The target is a bacterial cobalamin-binding protein.

Target sequence: MIFRDGILFVPEVLLAANAMKAGMALLEPILSASGVEPIATMVIGTVKGDIHDIGQKLVGMMMEGAGVEVFNLGVNTDKDEYIDALEKHDATILGMSALLTTTMPYMKVVVDELKARGIRDKYIIMVGGAPLNDEFAEHVGADAYCMDAGSAVETMKKLVAARN

Starting binder: DFEKELKKLFKKAENSKNYEEDLEEIFDKIKYKDFKDDEEYDKYEKMLEDFLISIQKKIVKNSKSSFSDLIEFLVSLYKFYNKIENQ

Computed backbone of the complex, before any changes:
């Protein structure tokens, strides 16, 4: 059952996830009260083959709090979905998330497709997720690796400012 | 007793300057308890879940910077969640 030898891991994961979802629901009305013109527009999603959504949802809400308009594509997002959303929403920032070492390489597939279409330079590309690092972000051709949700906003602001 | 000690930790976390540390202490307290049966475990699981939801509502209600404080709490909880899921 659940607490053999003081180990709580499976029920604690579900309990923590439910508590985080409740907290994000409390954030929604705070975020919607703004009405200020956004400083940028971001498309964010978790890459193809990956279903981890809590961390990228939190990053998206932090970006919204900083004045970014965010379009969250959810999980299992392929290159065409990313690019269609970037164009549809006239976005300038692409965020990609991966939580598995087996799904991380798809980030390069997306960046290479942007290059092949001649549109890579239209976007600031930020990548994140627990298995990633700065070296991998550079390898895939992203503009930045974001170690955690807290630093993602500051990195975004620097990149947006540098572009202008 | 255990319940009294747990509620003391809940109250400490409500006034926290370091949610990550205080949440870890709470989760460890439950992790290392020797529950006699599933009914006792379910009681404290429910109590923990209710606390985690209620503290977020209190942050929104009582904080001058409710967005920032709630984000800080969620980031701390996410770090704990991420540690468990990747084990």
């Amino acid at each position: 059952m659940i607490f053999r030898d003081g180990i709580l891991f499976v029920p604690e994961v579900l309990l923590a996830a439910n508590a985080m979802k409740a907290g994000m629901a409390l954030l929604e009305p705070i975020l919607s009260a703004s009405g200020v013109e956004p400083i940028a527009t971001m498309v964010i999603g978790t890459v193809k083959g990956d279903i981890h959504d809590i961390g990228q949802k939190l990053v998206g809400m932090m970006m919204e709090g900083a004045g970014v308009e965010v379009f969250n594509l959810g999980v299992n997002t392929d290159k065409d979905e990313y690019i269609d959303a970037l164009e549809k929403h006239d976005a300038t920032i692409l965020g990609m998330s991966a939580l598995l070492t087996t799904t991380m390489p798809y980030m390069k597939v997306v960046v290479d497709e942007l290059k092949a279409r001649g549109i890579r330079d239209k976007y600031i590309i930020m990548v994140g997720g627990a298995p990633l690092n700065d070296e991998f972000a550079e390898h895939v051709g992203a503009d930045a690796y974001c170690m955690d949700a807290g630093s993602a906003v500051e990195t975004m602001k620097k990149l947006v400012a540098a572009r202008n | 007793d255990f319940e009294k000690e747990l509620k003391k930790l809940f109250k400490k976390a409500e006034n926290s300057k370091n949610y990550e540390e205080d949440l870890e202490e709470i989760f460890d307290k439950i992790k290392y308890k020797d529950f006699k049966d599933d009914e006792e475990y379910d009681k404290y699981e429910k109590m923990l879940e209710d606390f985690l939801i209620s503290i977020q509502k209190k942050i929104v209600k009582n904080s001058k910077s409710s967005f920032s404080d709630l984000i800080e709490f969620l980031v701390s909880l996410y770090k704990f969640y991420n540690k468990i899921e990747n084990q």

All structures and binding outcomes here come from computation, and none has been measured.

## Candidate 1

What happens when binder Glu45 goes to Leu and Asn82 to Ile?

Prediction: The pair is expected to help, and this candidate becomes the template. On the binder's third helix, Glu45 only grazes the target, whereas Leu45 rests against target Pro11, Glu12 and Leu15. On the fourth, Ile82 reaches target Leu99. Both mutations plausibly suit these largely nonpolar patches, though their effects can't be separated.

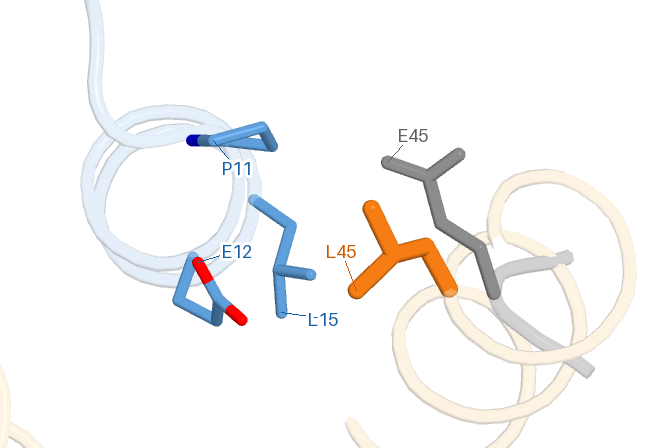
Glu45 to Leu, with the old side chain gray, the new one orange, and target Pro11, Glu12 and Leu15 blue. Here and below, any dashes link polar atoms that lie close in one sampled model; a bond that most other predictions lack is treated as absent in the text.

## Candidate 2

How does the template respond to Lys57 to Val and Ile84 to Tyr?

Prediction: It scores about the same, so neither mutation is kept. Position 57 stays at the fringe of target Leu26. Tyr84 gives up isoleucine's packing against target Val10, Glu12 and Val13, at no evident cost.

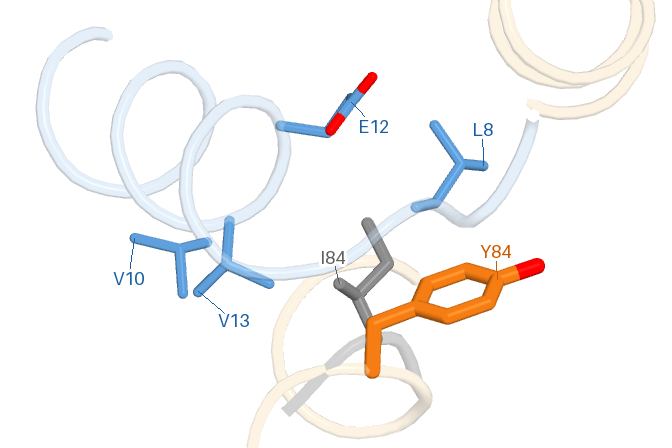
Ile84 to Tyr beside target Val10, Glu12 and Val13.

## Candidate 3

What about Leu45 to Ile, Phe67 to Tyr and Leu77 to Phe?

Prediction: The trio is predicted to impair binding and is dropped. Ile45 keeps only target Leu15. Tyr67 keeps target Ile30 but loses Leu27, Leu31 and Gly65, perhaps because its hydroxyl suits that greasy patch poorly. Phe77 adds target Ala16, apparently too little to compensate.

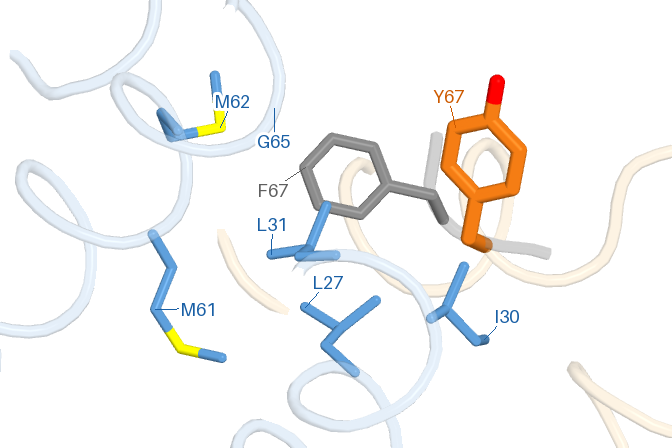
Phe67 to Tyr among target Leu27, Ile30, Leu31 and Gly65.

## Candidate 4

Do Phe67 to Leu and Glu85 to Leu change anything?

Prediction: They are predicted to be tolerated, and the template stands. The smaller Leu67 holds just target Ile30 and Leu31. Leu85 trades a hydrogen bond to target His52 for contact with Val13 and Leu99, so gains and losses may cancel.

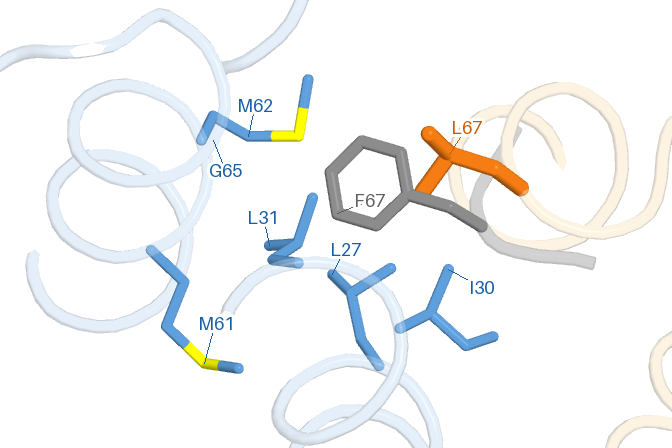
Phe67 to Leu with target Leu27, Ile30, Leu31 and Gly65.

## Candidate 5

How do Leu45 to Tyr and Gln56 to Trp fare?

Prediction: This candidate scores far below the template and is discarded. It cannot be placed reliably on the target, so its contacts are unknown. In the template, Gln56 hydrogen-bonds to the backbone of target Ala19 and Gly23. Large rings may not fit there or at position 45.

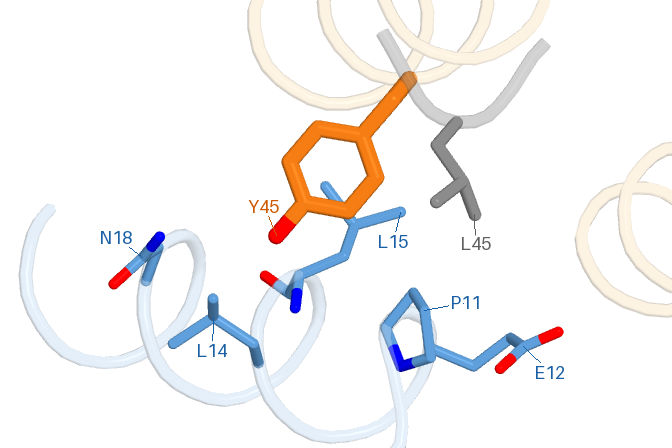
Leu45 to Tyr near target Pro11, Glu12 and Leu15.

## Candidate 6

What follows from Glu49 to Asp, Leu74 to Glu and Tyr78 to Phe?

Prediction: The set is expected to hurt badly and is not kept. No dependable bound structure emerges. The template's Leu74 lies among target Met20, Gly23, Leu27 and Leu58, so burying a charge there is a likely cause, although the other mutations may contribute.

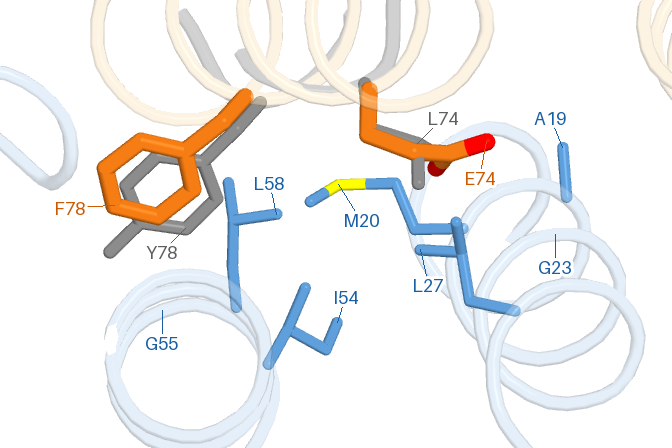
Leu74 to Glu and Tyr78 to Phe, with target Met20, Leu27, Ile54 and Leu58.

## Candidate 7

Where do Phe27 to Tyr and Glu49 to Phe leave the design?

Prediction: It scores level with the template, which stays. On the second helix, position 27 shifts from target Leu15 to Glu12. Phe49 cannot make glutamate's hydrogen bond to target Asn18 but lies across Leu15, Asn18 and Ala19, possibly an even exchange.

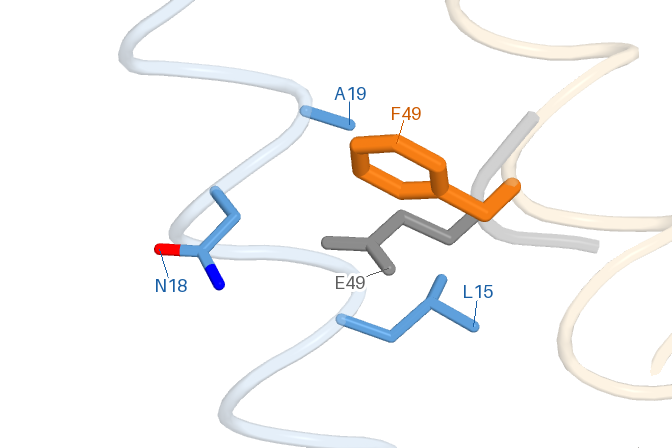
Glu49 to Phe beside target Leu15, Asn18 and Ala19.

## Candidate 8

What is the effect of Leu48 to Gln with Leu70 to Phe?

Prediction: The pair is predicted to be severely damaging and is set aside. The template's Leu48 touches target Leu15, and its Leu70 touches target Leu26 and Leu27. Added polarity at the first site or bulk at the second could be responsible, but the new complex is too uncertain to tell.

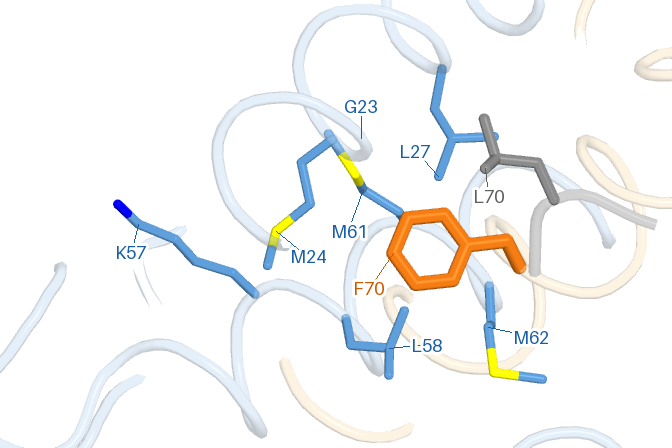
Leu70 to Phe, overlaid on the template's pose, with target Gly23, Leu27, Leu58 and Met62.

## Candidate 9

What if Tyr41 goes to Lys and Tyr81 to Phe?

Prediction: The result scores below the template, so both tyrosines stay. Lys41 forms a salt bridge with target Glu12, replacing a hydrogen bond to it and packing against Pro11. Phe81 keeps target Val13, Ala16 and Ile54 but loses Ala17. A new charge pair evidently doesn't guarantee a net gain.

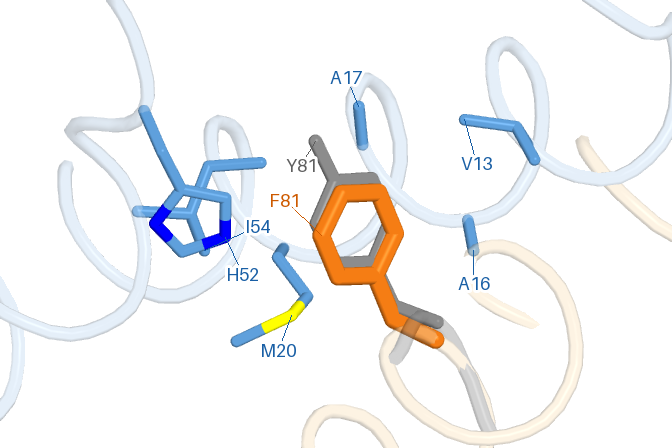
Tyr81 to Phe among target Val13, Ala16, Ala17 and Ile54.

## Candidate 10

How does the fourth helix take Ile71 to Met, Tyr78 to Gln and Glu85 to Met?

Prediction: Binding is expected to change little, and the template is retained. Met71 meets target Leu27 and Met62, as isoleucine does. Gln78 leaves target Ile54 and Gly55, reaches Leu58 and Asp148, and hydrogen-bonds to the Ala149 backbone, which may offset losing the ring. Met85 swaps the bond to target His52 for contact with Val13.

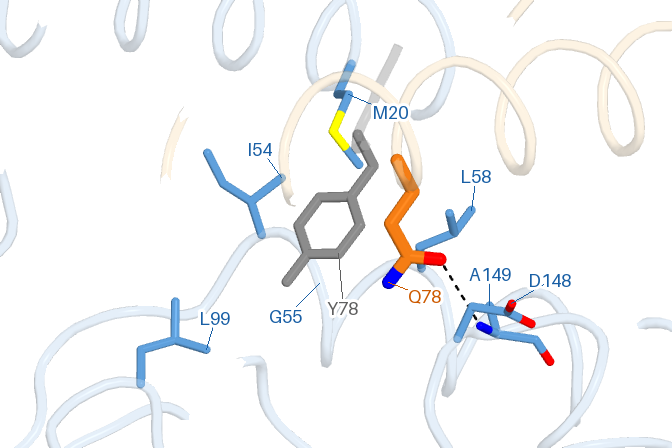
Tyr78 to Gln with target Met20, Ile54, Leu58, Asp148 and Ala149.

## Candidate 11

What comes of Gln56 to Gly and Tyr78 to Ala?

Prediction: These mutations are predicted to impair binding sharply and are dropped. The binder's placement becomes uncertain. Trimming both side chains presumably removes Gln56's hydrogen bonds and uncovers target Met20, Ile54 and Gly55, and glycine may also loosen the helix.

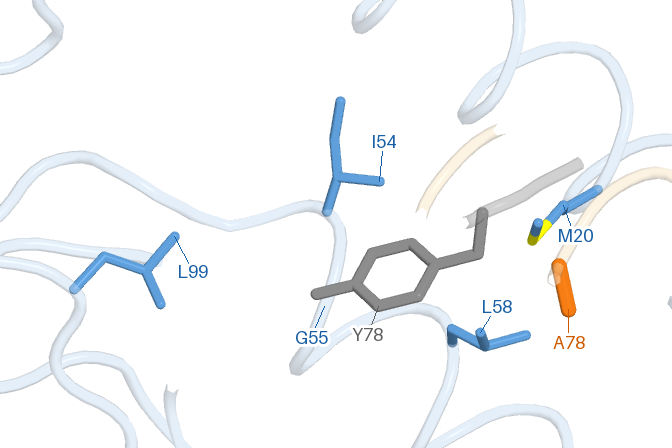
Tyr78 to Ala near target Met20, Ile54 and Gly55.

## Candidate 12

And Gln56 to Met with Ile71 to Leu?

Prediction: The pair is predicted to be tolerated, without displacing the template. Met56 lies against target Ala19 and Gly23, suggesting that nonpolar contact can stand in for glutamine's hydrogen bonds. Leu71 keeps target Met62 but loses Leu27.

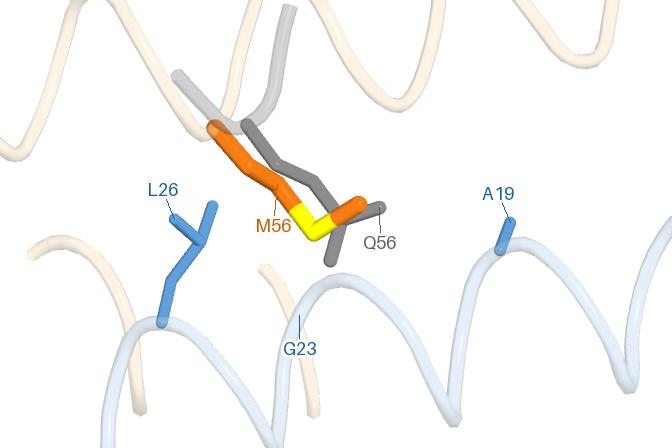
Gln56 to Met beside target Ala19, Gly23 and Leu26.

## Candidate 13

Do Phe27 to Tyr and Val60 to His make a difference?

Prediction: The candidate scores much like the template and is not adopted. Tyr27 again moves to target Glu12, while His60 touches target Ile30 as well as Leu26. Losses elsewhere, including binder Glu49's hydrogen bond to target Asn18, may balance this.

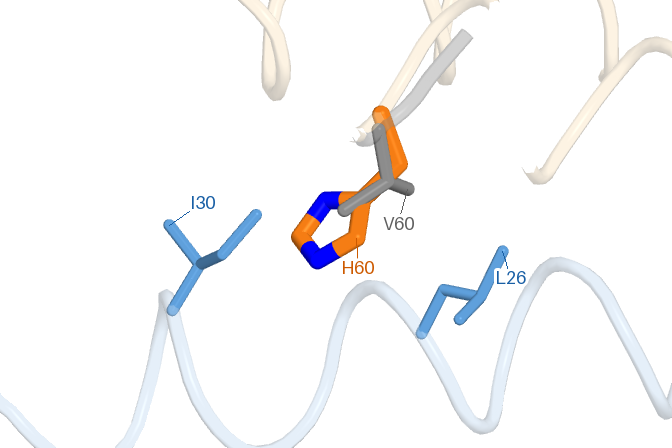
Val60 to His with target Leu26 and Ile30.

## Candidate 14

What do Lys31 to Arg, Gln56 to Met and Ile82 to Leu do together?

Prediction: They are predicted to be advantageous, and all three enter the template. Met56 again covers target Ala19 and Gly23. Neither residue at position 31 has a lasting target contact, and Leu82 has less contact with target Leu99 than isoleucine does. Since Met56 also appears in a neutral candidate, the contacts leave the gain unexplained.

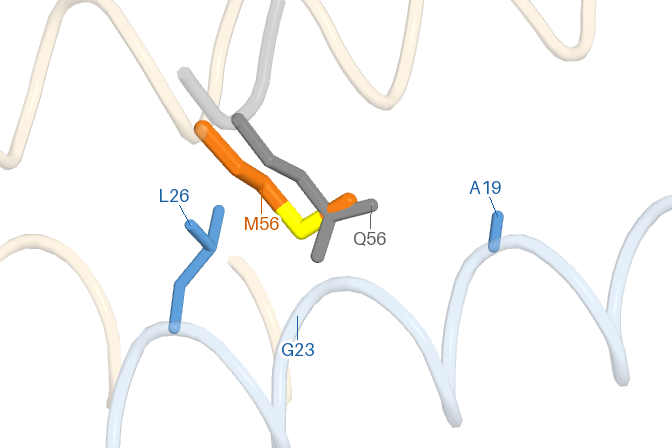
Gln56 to Met against target Ala19, Gly23 and Leu26.

## Candidate 15

How about Ser66 to Glu with Leu70 to Phe?

Prediction: This one scores far below the template and is discarded. Its bound arrangement is unresolved. Ser66 only brushes target Ile30 in the template, and both candidates carrying Phe70 fall steeply. That points to crowding near target Leu26 and Leu27, though neither tests Phe70 alone.

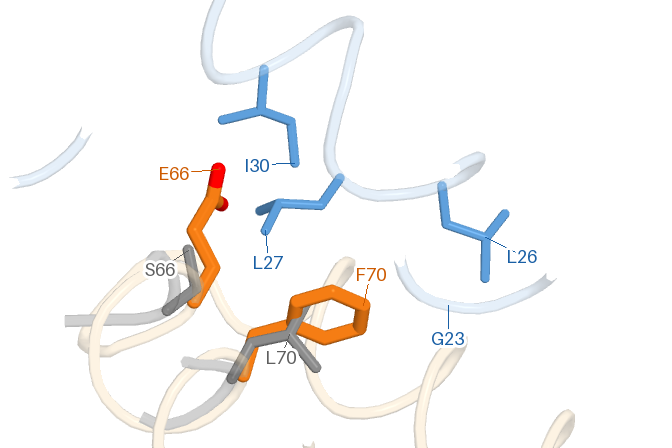
Leu70 to Phe and Ser66 to Glu, with target Leu26, Leu27 and Ile30.

## Candidate 16

What happens with Ala13 to Leu and Ile84 to Leu in the binder?

Prediction: The pair is predicted to improve binding and joins the template. Position 13, on the first helix, has no stable target contact before or after. Leu84 meets target Glu12 and Val13 just as isoleucine does. The contacts offer no explanation, though leucine at either site might steady the binder's fold.

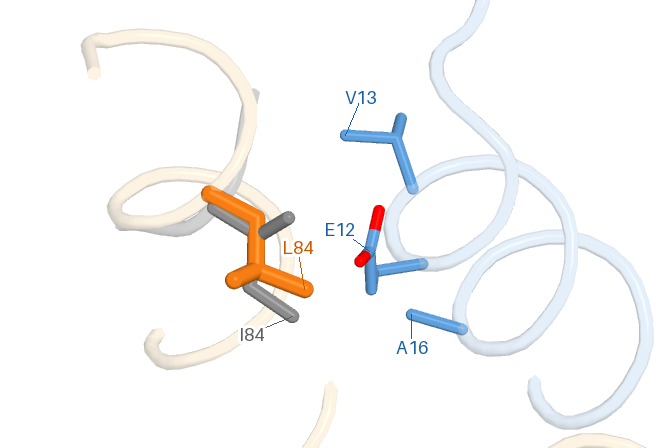
Ile84 to Leu beside target Glu12, Val13 and Ala16.

## Candidate 17

How do Leu48 to Gln, Tyr78 to Gln and Tyr81 to Ile play out?

Prediction: They are expected to hurt greatly, so the template stands. Gln48 still touches target Leu15, and Gln78 again bonds to the target's Ala149 backbone. Ile81 keeps target Ala16 and gains Met20 but loses Val13, Ala17 and Ile54. Because Gln78 is tolerated in candidate 10, suspicion falls more on the polar Gln48 and the missing ring at 81.

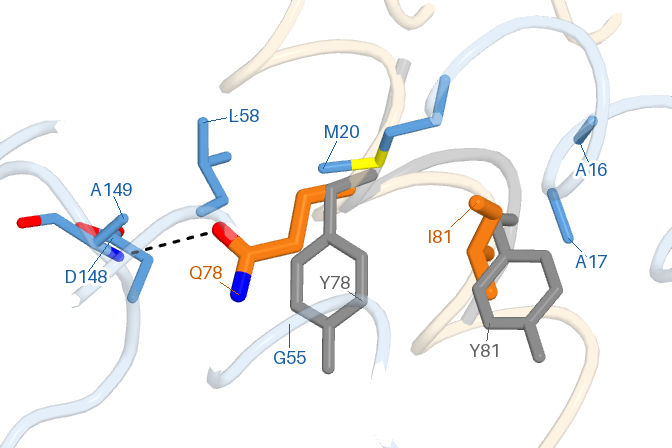
Tyr78 to Gln and Tyr81 to Ile, with target Ala16, Met20, Leu58 and Ala149.

## What the target wants

The best design is candidate 16, which scores far above the start. It carries Ala13 to Leu, Lys31 to Arg, Glu45 to Leu, Gln56 to Met, Asn82 to Leu and Ile84 to Leu.

Final binder: DFEKELKKLFKKLENSKNYEEDLEEIFDKIRYKDFKDDEEYDKYLKMLEDFLISIMKKIVKNSKSSFSDLIEFLVSLYKFYLKLENQ

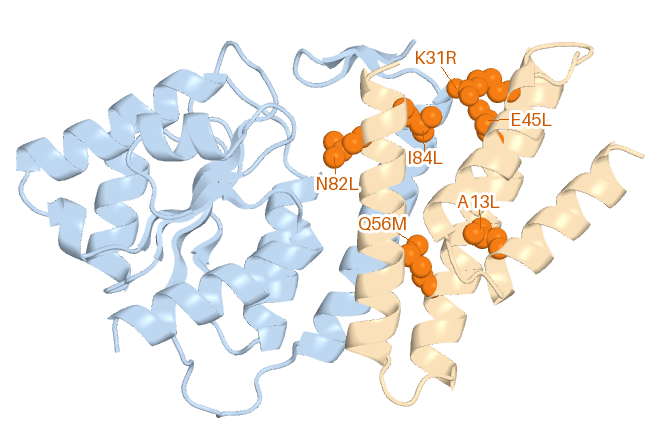
The final complex, with the target pale blue, the binder pale orange and side chains that differ from the start as orange spheres.

The predictions favor a mostly nonpolar face on the binder's third and fourth helices, laid along the target from Pro11 to Leu31. Because the mutations come in groups, preferences at single positions are inferences.

On the third helix, they favor leucines at 45 and 48 around target Leu15, and a slender methionine or glutamine at 56 over target Ala19 and Gly23. On the fourth, they favor Phe67, Leu70 and Leu74 around target Leu27, with a nonpolar residue at 71. Position 78 appears to need the reach of tyrosine or glutamine toward target Met20. Tyr81 spans target Val13 to Ile54, while Tyr41 and Leu84 flank target Glu12.

Binder positions 27, 57, 60 and 85 look permissive. The predictions argue against large rings at 45, 56 or 70, a charge at 74, a polar residue at 48, stripping 56 and 78 of their reach, and removing the ring at 81.